Scientist: The target is a Trm112 family protein from Nitrosopumilus: MNKTMIDILACPIDKSFPLELFEIEENNNIVSEGVLFCSKCSRFYPIIEEIPIMLPDELRDKKQEIEFLKNFRDKLPEKIITKANPWHL

The starting binder is a nanobody, numbered sequentially along its chain: QVQLQESGGGLVQAGGSLRLSCAASGRIDSRYIVGWFRQAPGKEREFVAAIVLVTDSTKYVDSVKGRFTISRDNSKNTVYLEMNSLKPEDTAVYYCGAELLFLVTGISAGDWGYWGQGTQVTVSS

Structure prediction before any mutation:
Amino acid sequence: MNKTMIDILACPIDKSFPLELFEIEENNNIVSEGVLFCSKCSRFYPIIEEIPIMLPDELRDKKQEIEFLKNFRDKLPEKIITKANPWHL
Amino acid sequence: QVQLQESGGGLVQAGGSLRLSCAASGRIDSRYIVGWFRQAPGKEREFVAAIVLVTDSTKYVDSVKGRFTISRDNSKNTVYLEMNSLKPEDTAVYYCGAELLFLVTGISAGDWGYWGQGTQVTVSS
């Protein structure tokens, strides 16, 4: 994800803007792994292979997203790892 | 522009199988979710299944779980819906839809921006 996308991306659930960006892996202003976080509803949205996956809850994959949180537990704050919606560790 | 073309519809007896194909031209890539919707006579277009192209994550409406499988072919930019154990209530026009992962807001047809022309599936009893 190009970091400048934070200037146009809003929460798909409540349209809150701006979202918080948490970078896990970055190269040349491109976030390859990370999280977008909505401070209004506390939902997290993974960035995987440079792509922000900003799905409504009905289309989200709980098993894959729990695995994502486990893989990056040491690189994300507790408000995401243990407290985020729609699920957390 | 995203262009979608469905094929593989037809008439089949209850308990039979069909495989639908959605050929995407040009601009479908890992940023997209691709799905199947269906519209029975006198009903609204309803969600059936979707696949997230970057992760291969799949979702299904409860009424088709265990009977239908969505998949894709990376080399041909094609998404499939394999339909088994077909029932008369599966009779509908099936539409392929697509949207960007950061623009899709739900599973209603109005939440998706790109559509094929549809393919008829008829299941006789």
């Amino acid at each position: 994800m190009n970091k400048t996308m934070i200037d146009i991306l809003a929460c798909p659930i409540d349209k809150s803007f701006p979202l918080e960006l948490f970078e896990i892996e970055e190269n040349n202003n491109i976030v390859s792994e990370g999280v977008l976080f909505c401070s209004k509803c506390s939902r997290f949205y993974p960035i995987i292979e440079e792509i922000p996956i900003m799905l409504p809850d009905e289309l989200r994959d709980k098993k894959q997203e729990i695995e994502f949180l486990k893989n990056f537990r040491d690189k994300l704050p507790e408000k995401i790892i243990t407290k985020a919606n729609p699920w957390h560790l | 522009q995203v262009q979608l073309q469905e094929s593989g519809g037809g008439l089949v007896q209850a308990g039979g199988s069909l495989r639908l194909s959605c050929a995407a031209s040009g601009r479908i890539d890992s940023r997209y979710i691709v799905g199947w919707f269906r519209q029975a006579p006198g009903k609204e277009r309803e969600f059936v299944a979707a696949i997230v192209l970057v992760t291969d994550s799949t979702k299904y409406v409860d009424s088709v779980k265990g009977r239908f499988t969505i998949s894709r072919d990376n080399s041909k930019n094609t998404v499939y819906l394999e339909m088994n154990s077909l029932k008369p209530e599966d009779t509908a026009v099936y539409y392929c839809g697509a949207e960007l992962l950061f623009l899709v807001t739900g599973i209603s047809a109005g939440d998706w921006g790109y559509w094929g022309q549809g393919t008829q599936v008829t299941v006789s009893s």

Where do they meet?

Colleague: Mostly along a target loop from Glu49 to Leu55 and the helix holding Glu58 and Leu59. The binder uses all three CDR loops and framework Phe47. The structures and binding effects here all come from prediction, with no laboratory measurement. Each step alters the parent, the best design so far.

Scientist: Would Ser30→Trp in CDR1 with Thr55→Tyr in CDR2 be a gain or a loss?

Colleague: A large predicted loss. Ser30 grazes target Ile51 and Thr55 rests on target Ile48, but the variant has no reliable placement. Either ring may be too bulky.

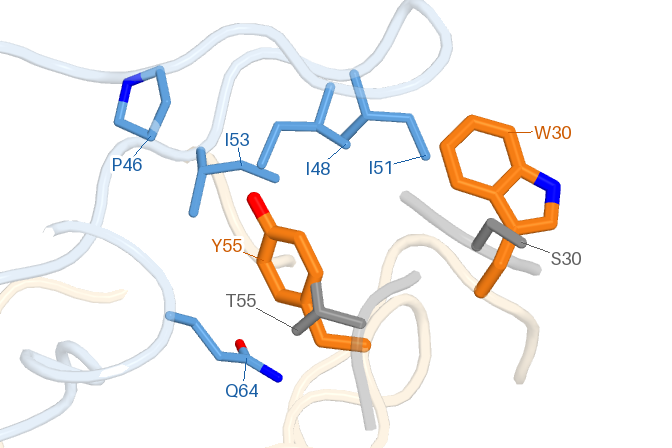
Ser30→Trp and Thr55→Tyr near target Ile48 and Ile51, with old side chains gray, new ones orange and target residues blue. Only one of the repeated predictions is pictured each time, with dashes for its possible hydrogen bonds; the description keeps to bonds found in a majority of the models.

Scientist: Does Ser57→Tyr with Leu101→Ile, in CDR3, bind more tightly than the parent?

Colleague: No, much less tightly in the prediction. Tyr57 touches more of the target but gives up serine's hydrogen bond to its Asp61. Ile101 loses the backbone hydrogen bond to target Met54. Either loss could matter.

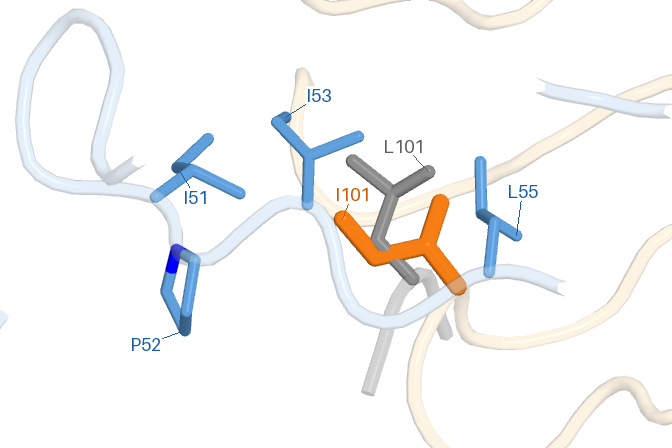
Leu101→Ile beside target Ile51, Ile53 and Leu55.

Scientist: Toward the target, is Ser30→Thr alone any tighter?

Colleague: No, predicted binding is weaker. Both residues only brush target Ile51, so the contacts don't explain it.

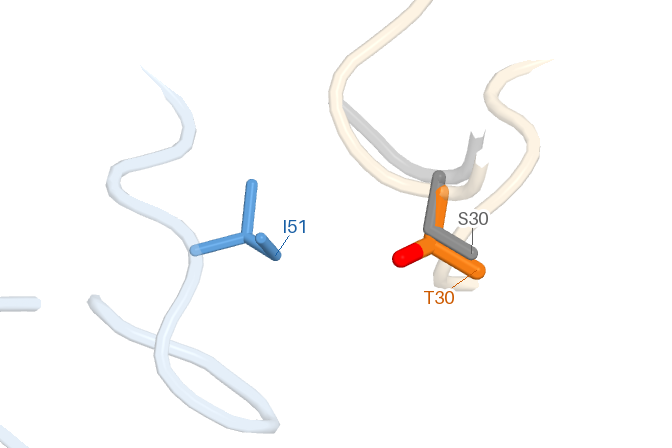
Ser30→Thr beside target Ile51.

Scientist: In which direction does Arg31→Lys with Lys59→Gln push binding?

Colleague: Predicted binding stays put, so the parent stands. Lys31 leans more on target Ile51. Gln59 keeps lysine's contact with target Leu59 and its hydrogen bond to the target's Arg60 backbone, so that bond apparently needs no positive charge.

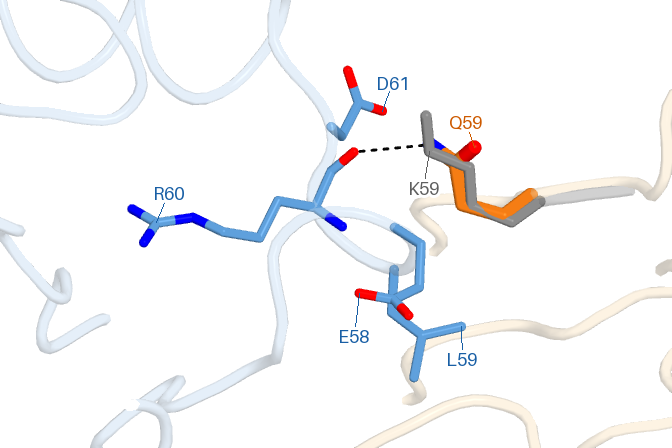
Lys59→Gln beside target Leu59 and Arg60.

Scientist: If we make Ser30→Arg and Leu103→Gly, do we lose affinity?

Colleague: No, we gain predicted affinity, and both substitutions carry forward. Arg30 reaches target Glu49, forming a salt bridge and a hydrogen bond to its backbone. CDR3 position 103 has no steady contact either way, but neighboring Leu101 and Phe102 pick up target Ile53 and Pro52, respectively. The charge pair is a plausible cause, though glycine may help the loop settle.

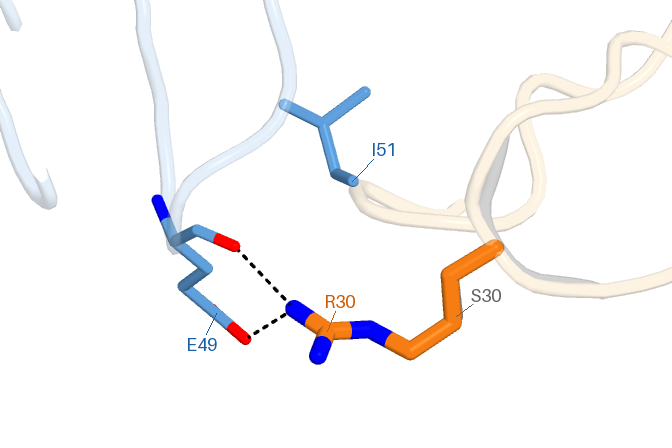
Ser30→Arg beside target Glu49 and Ile51.

Scientist: What would you anticipate from Arg30→Leu with Ser57→Asp?

Colleague: A steep predicted decline, with no dependable pose. Leucine cannot form the salt bridge to target Glu49, and aspartate would put a negative charge beside target Asp61. Both could contribute.

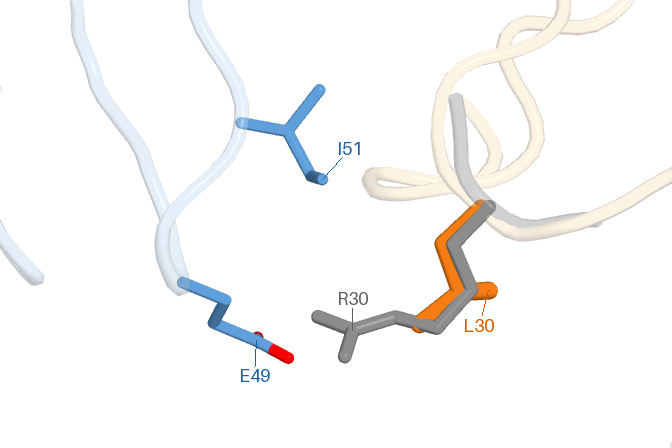
Arg30→Leu, laid onto the parent's pose, near target Glu49 and Ile51.

Scientist: Is Ile107→Thr in CDR3 a gain or a loss?

Colleague: Neither, as modelled, so isoleucine stays. Threonine lets go of target Glu58 but still meets target Leu59, suggesting the Glu58 contact is dispensable.

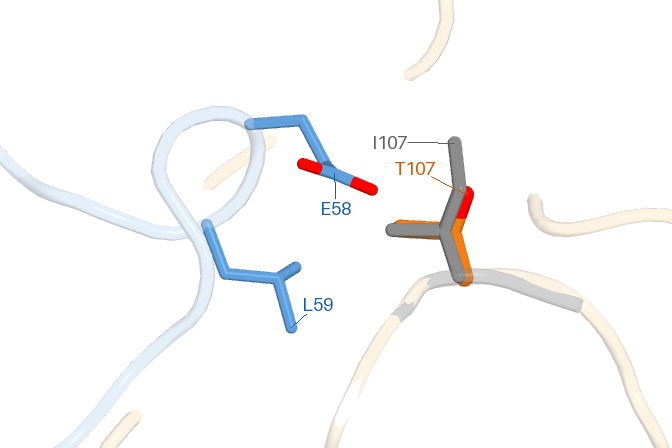
Ile107→Thr beside target Glu58 and Leu59.

Scientist: Does Phe102→Leu with Trp112→Val, both in CDR3, tighten binding?

Colleague: No, it is predicted to be far looser. Phe102 spans target Met5, Leu9, Pro52 and Met54, while leucine reaches only Leu9 and Met54. Val112 loses tryptophan's faint touch on target Leu59, and binder Leu101 loses its backbone bond. The ring may help hold the loop, though two changes share the blame.

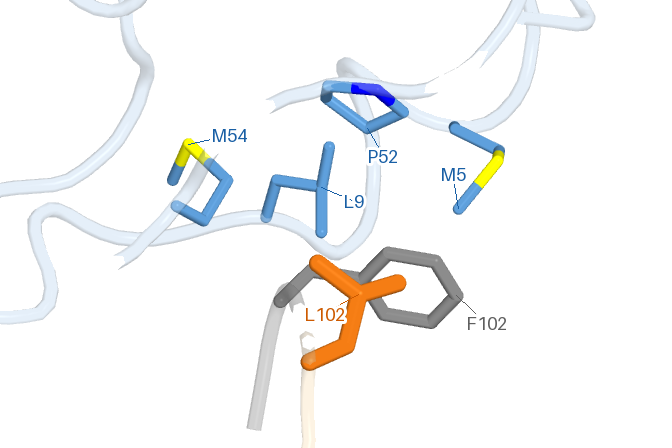
Phe102→Leu among target Met5, Leu9, Pro52 and Met54.

Scientist: Is the variant with Val54→Thr in CDR2 and Thr105→Tyr in CDR3 tighter than the parent?

Colleague: No, computed binding is much weaker. Thr54 brings a hydroxyl to the target's oily Ile51 and Ile53 and loses its Glu49. Tyr105 settles against target Pro12, but binder Leu101 loses its backbone bond, hinting at a displaced loop.

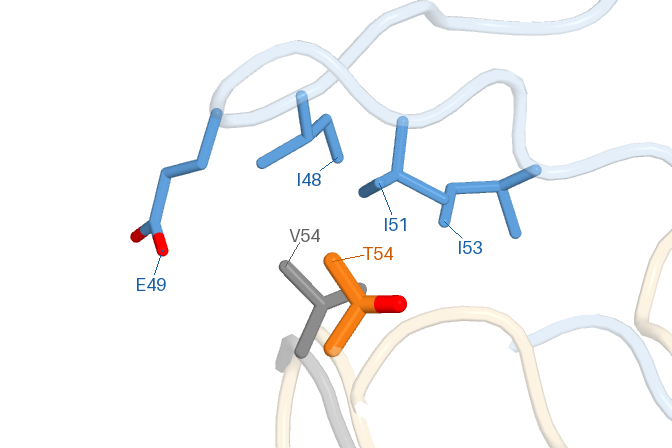
Val54→Thr beside target Glu49, Ile51 and Ile53.

Scientist: Which way does Leu101→Trp move binding?

Colleague: Sharply downward in the prediction. Leucine lies against target Ile53 and Leu55 while its backbone bonds to target Met54. Tryptophan yields no trustworthy pose, probably because its double ring cannot fit there.

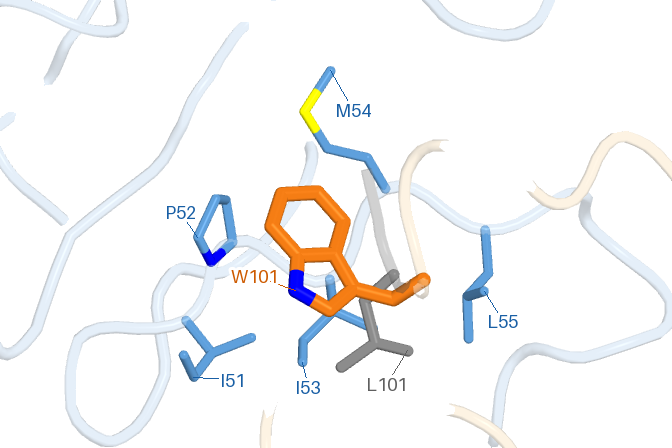
Leu101→Trp beside target Ile53, Met54 and Leu55.

Scientist: Does Val54→Ile cost us affinity?

Colleague: No, predicted affinity rises, and this becomes the parent. Isoleucine keeps target Ile51 and trades target Glu49 and Ile53 for Ile48, which binder Thr55 releases. Binder Arg31 and Thr105 also close in on target Ile51 and Pro12, respectively. The extra carbon seems to fill this hydrophobic patch better.

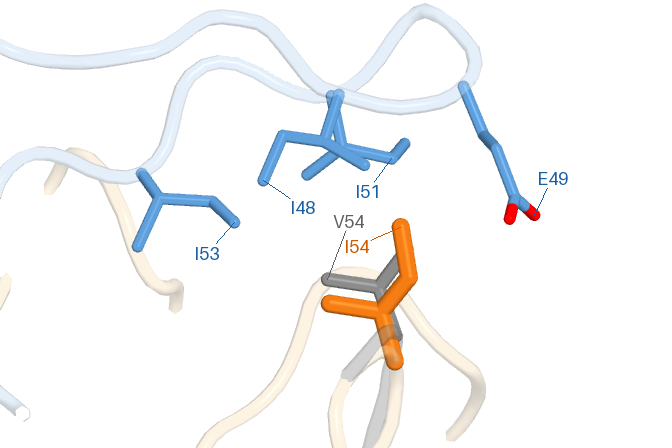
Val54→Ile beside target Ile48, Glu49, Ile51 and Ile53.

Scientist: What would you expect from Arg31→Trp?

Colleague: A predicted decline. Tryptophan keeps target Ile51 and adds target Met5 and Pro52, so lost contacts don't explain it. Touching more of the target is no guarantee of a gain.

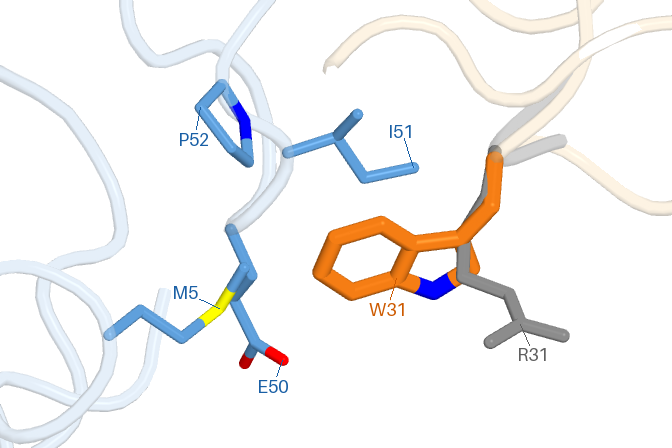
Arg31→Trp near target Met5, Ile51 and Pro52.

Scientist: Would Ile33→Glu in CDR1 be a gain or a loss?

Colleague: A heavy predicted loss, leaving the pose uncertain. Ile33 helps cover target Leu59, and burying a charge against that hydrocarbon is likely to be costly.

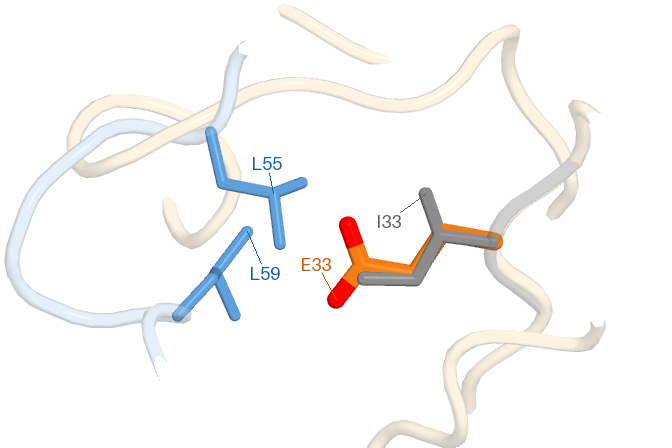
Ile33→Glu, laid onto the parent's pose, near target Leu55 and Leu59.

Scientist: Does Ser57→Asn with Phe102→Leu bind more tightly?

Colleague: No, far less tightly, as computed. Asn57 hydrogen-bonds to target Gln64 instead of Asp61, and binder Thr55 loses its own bond to Gln64. Leu102 again misses target Met5 and Pro52. That recurrence casts suspicion on leucine without isolating it.

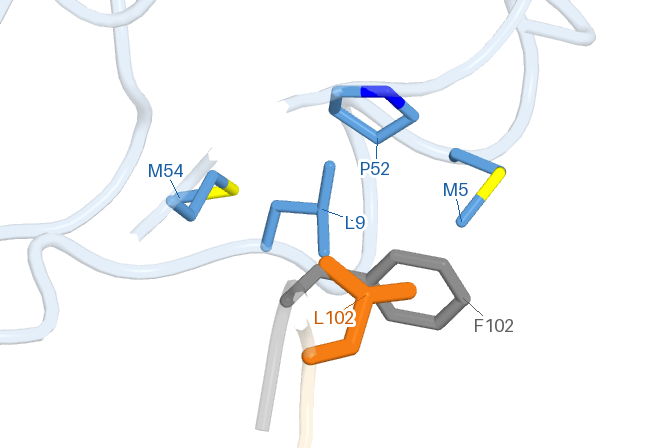
Phe102→Leu among target Met5, Leu9, Pro52 and Met54.

Scientist: And is Leu101→Phe tighter than the parent?

Colleague: No, predicted binding is much weaker. The ring keeps target Ile53 and Leu55 and adds its Ile51, but the backbone bond to target Met54 disappears, as with isoleucine. Leucine's shape may be what lets the two backbones meet.

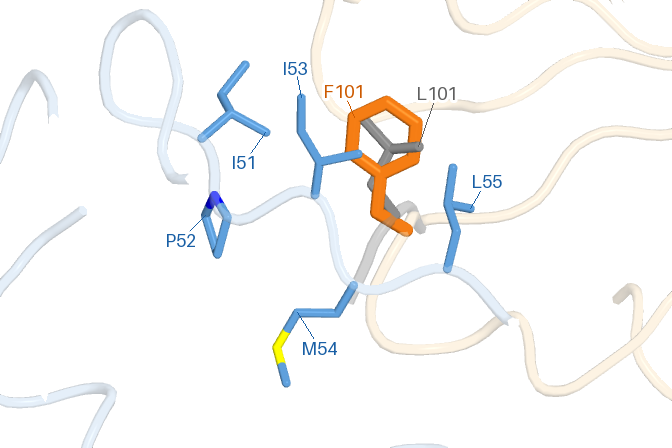
Leu101→Phe beside target Ile51, Ile53, Met54 and Leu55.

Scientist: Where does Ile54→Thr push binding?

Colleague: Downward, by prediction. Threonine keeps target Ile51 but swaps its Ile48 for Ile53, while binder Arg31, Thr55 and Leu101 each lose an interaction. A smaller, more polar side chain seems to suit this patch less well.

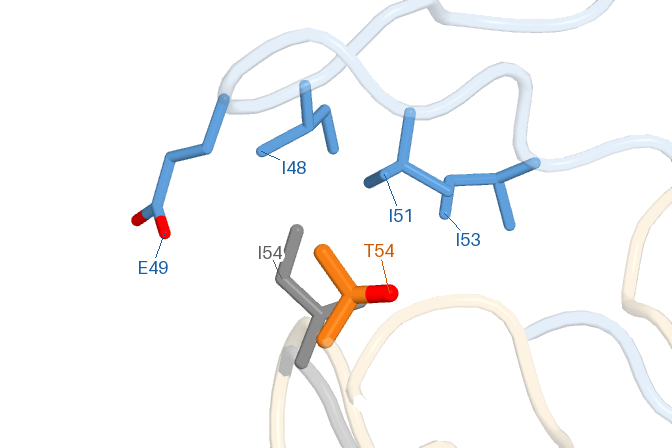
Ile54→Thr beside target Ile48, Ile51 and Ile53.

Scientist: If we make Arg30→Ser and Phe102→Ala, do we lose affinity?

Colleague: Yes, predicted affinity falls steeply. Serine forfeits both links to target Glu49, alanine merely skims target Leu9 and Met54, and binder Leu101 loses its backbone bond. The two substitutions' shares can't be separated.

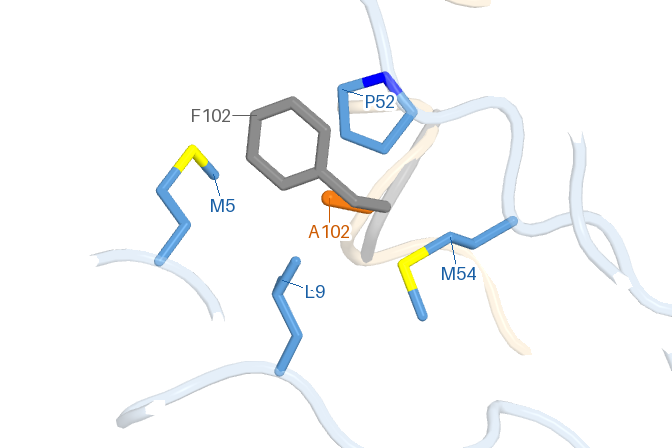
Phe102→Ala among target Met5, Leu9, Pro52 and Met54.

Scientist: What do you anticipate from Gly106→Leu in CDR3?

Colleague: A large predicted decline. Glycine lightly touches target Pro56 and Leu59; leucine only grazes Pro56, and binder Ile107 slips off target Glu58. Such small contact changes explain little, but the loop may need glycine's flexibility.

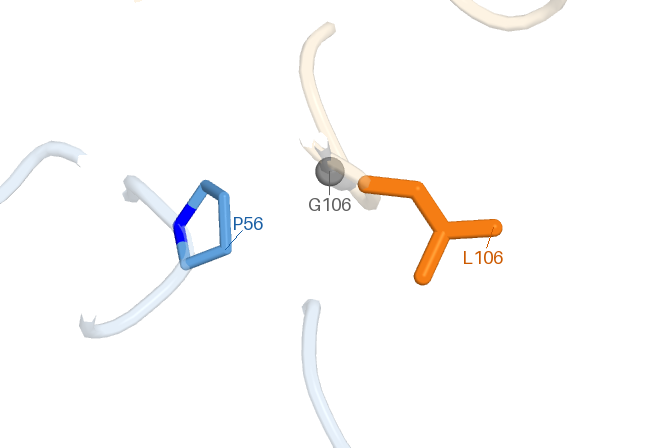
Gly106→Leu beside target Pro56.

Scientist: Which design comes out best overall?

Colleague: The one carrying Ser30→Arg, Val54→Ile and Leu103→Gly: QVQLQESGGGLVQAGGSLRLSCAASGRIDRRYIVGWFRQAPGKEREFVAAIVLITDSTKYVDSVKGRFTISRDNSKNTVYLEMNSLKPEDTAVYYCGAELLFGVTGISAGDWGYWGQGTQVTVSS

It is predicted to bind far better than the start, with a confidently modelled interface.

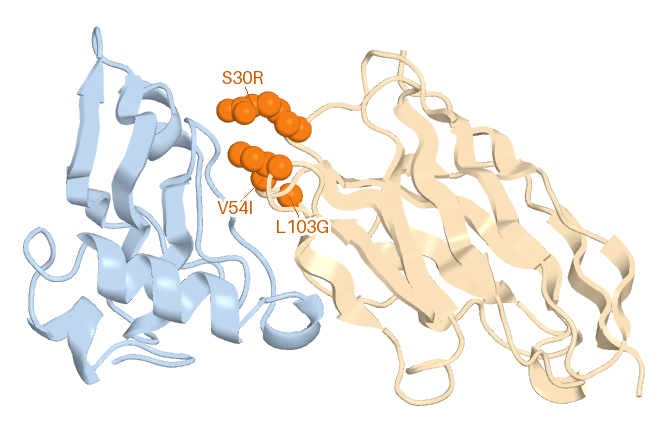
The final complex, with the target pale blue, the binder pale orange and side chains that differ from the start as orange spheres.

Scientist: So what does this target want from a binder?

Colleague: The predictions favor well-fitted hydrophobic side chains: Leu101 against target Ile53 and Leu55, with its backbone bonded to target Met54; Ile54 against target Ile48 and Ile51; and Ile33, alongside Phe47, over target Leu59. They also appear to favor an aromatic Phe102 across the target's Met5 to Met54 patch, Arg30 paired with target Glu49, and a small Ser57 bonded to target Asp61, although those positions' roles rest mainly on paired substitutions.

Binder position 107 tolerates threonine, and Lys31 with Gln59 is accepted. The predictions argue against rings at binder position 101, tryptophan at 31, threonine at 30 or 54, a negative charge at 33 and leucine in place of Gly106. Added contacts do not rescue any variant that loses the backbone bond to target Met54.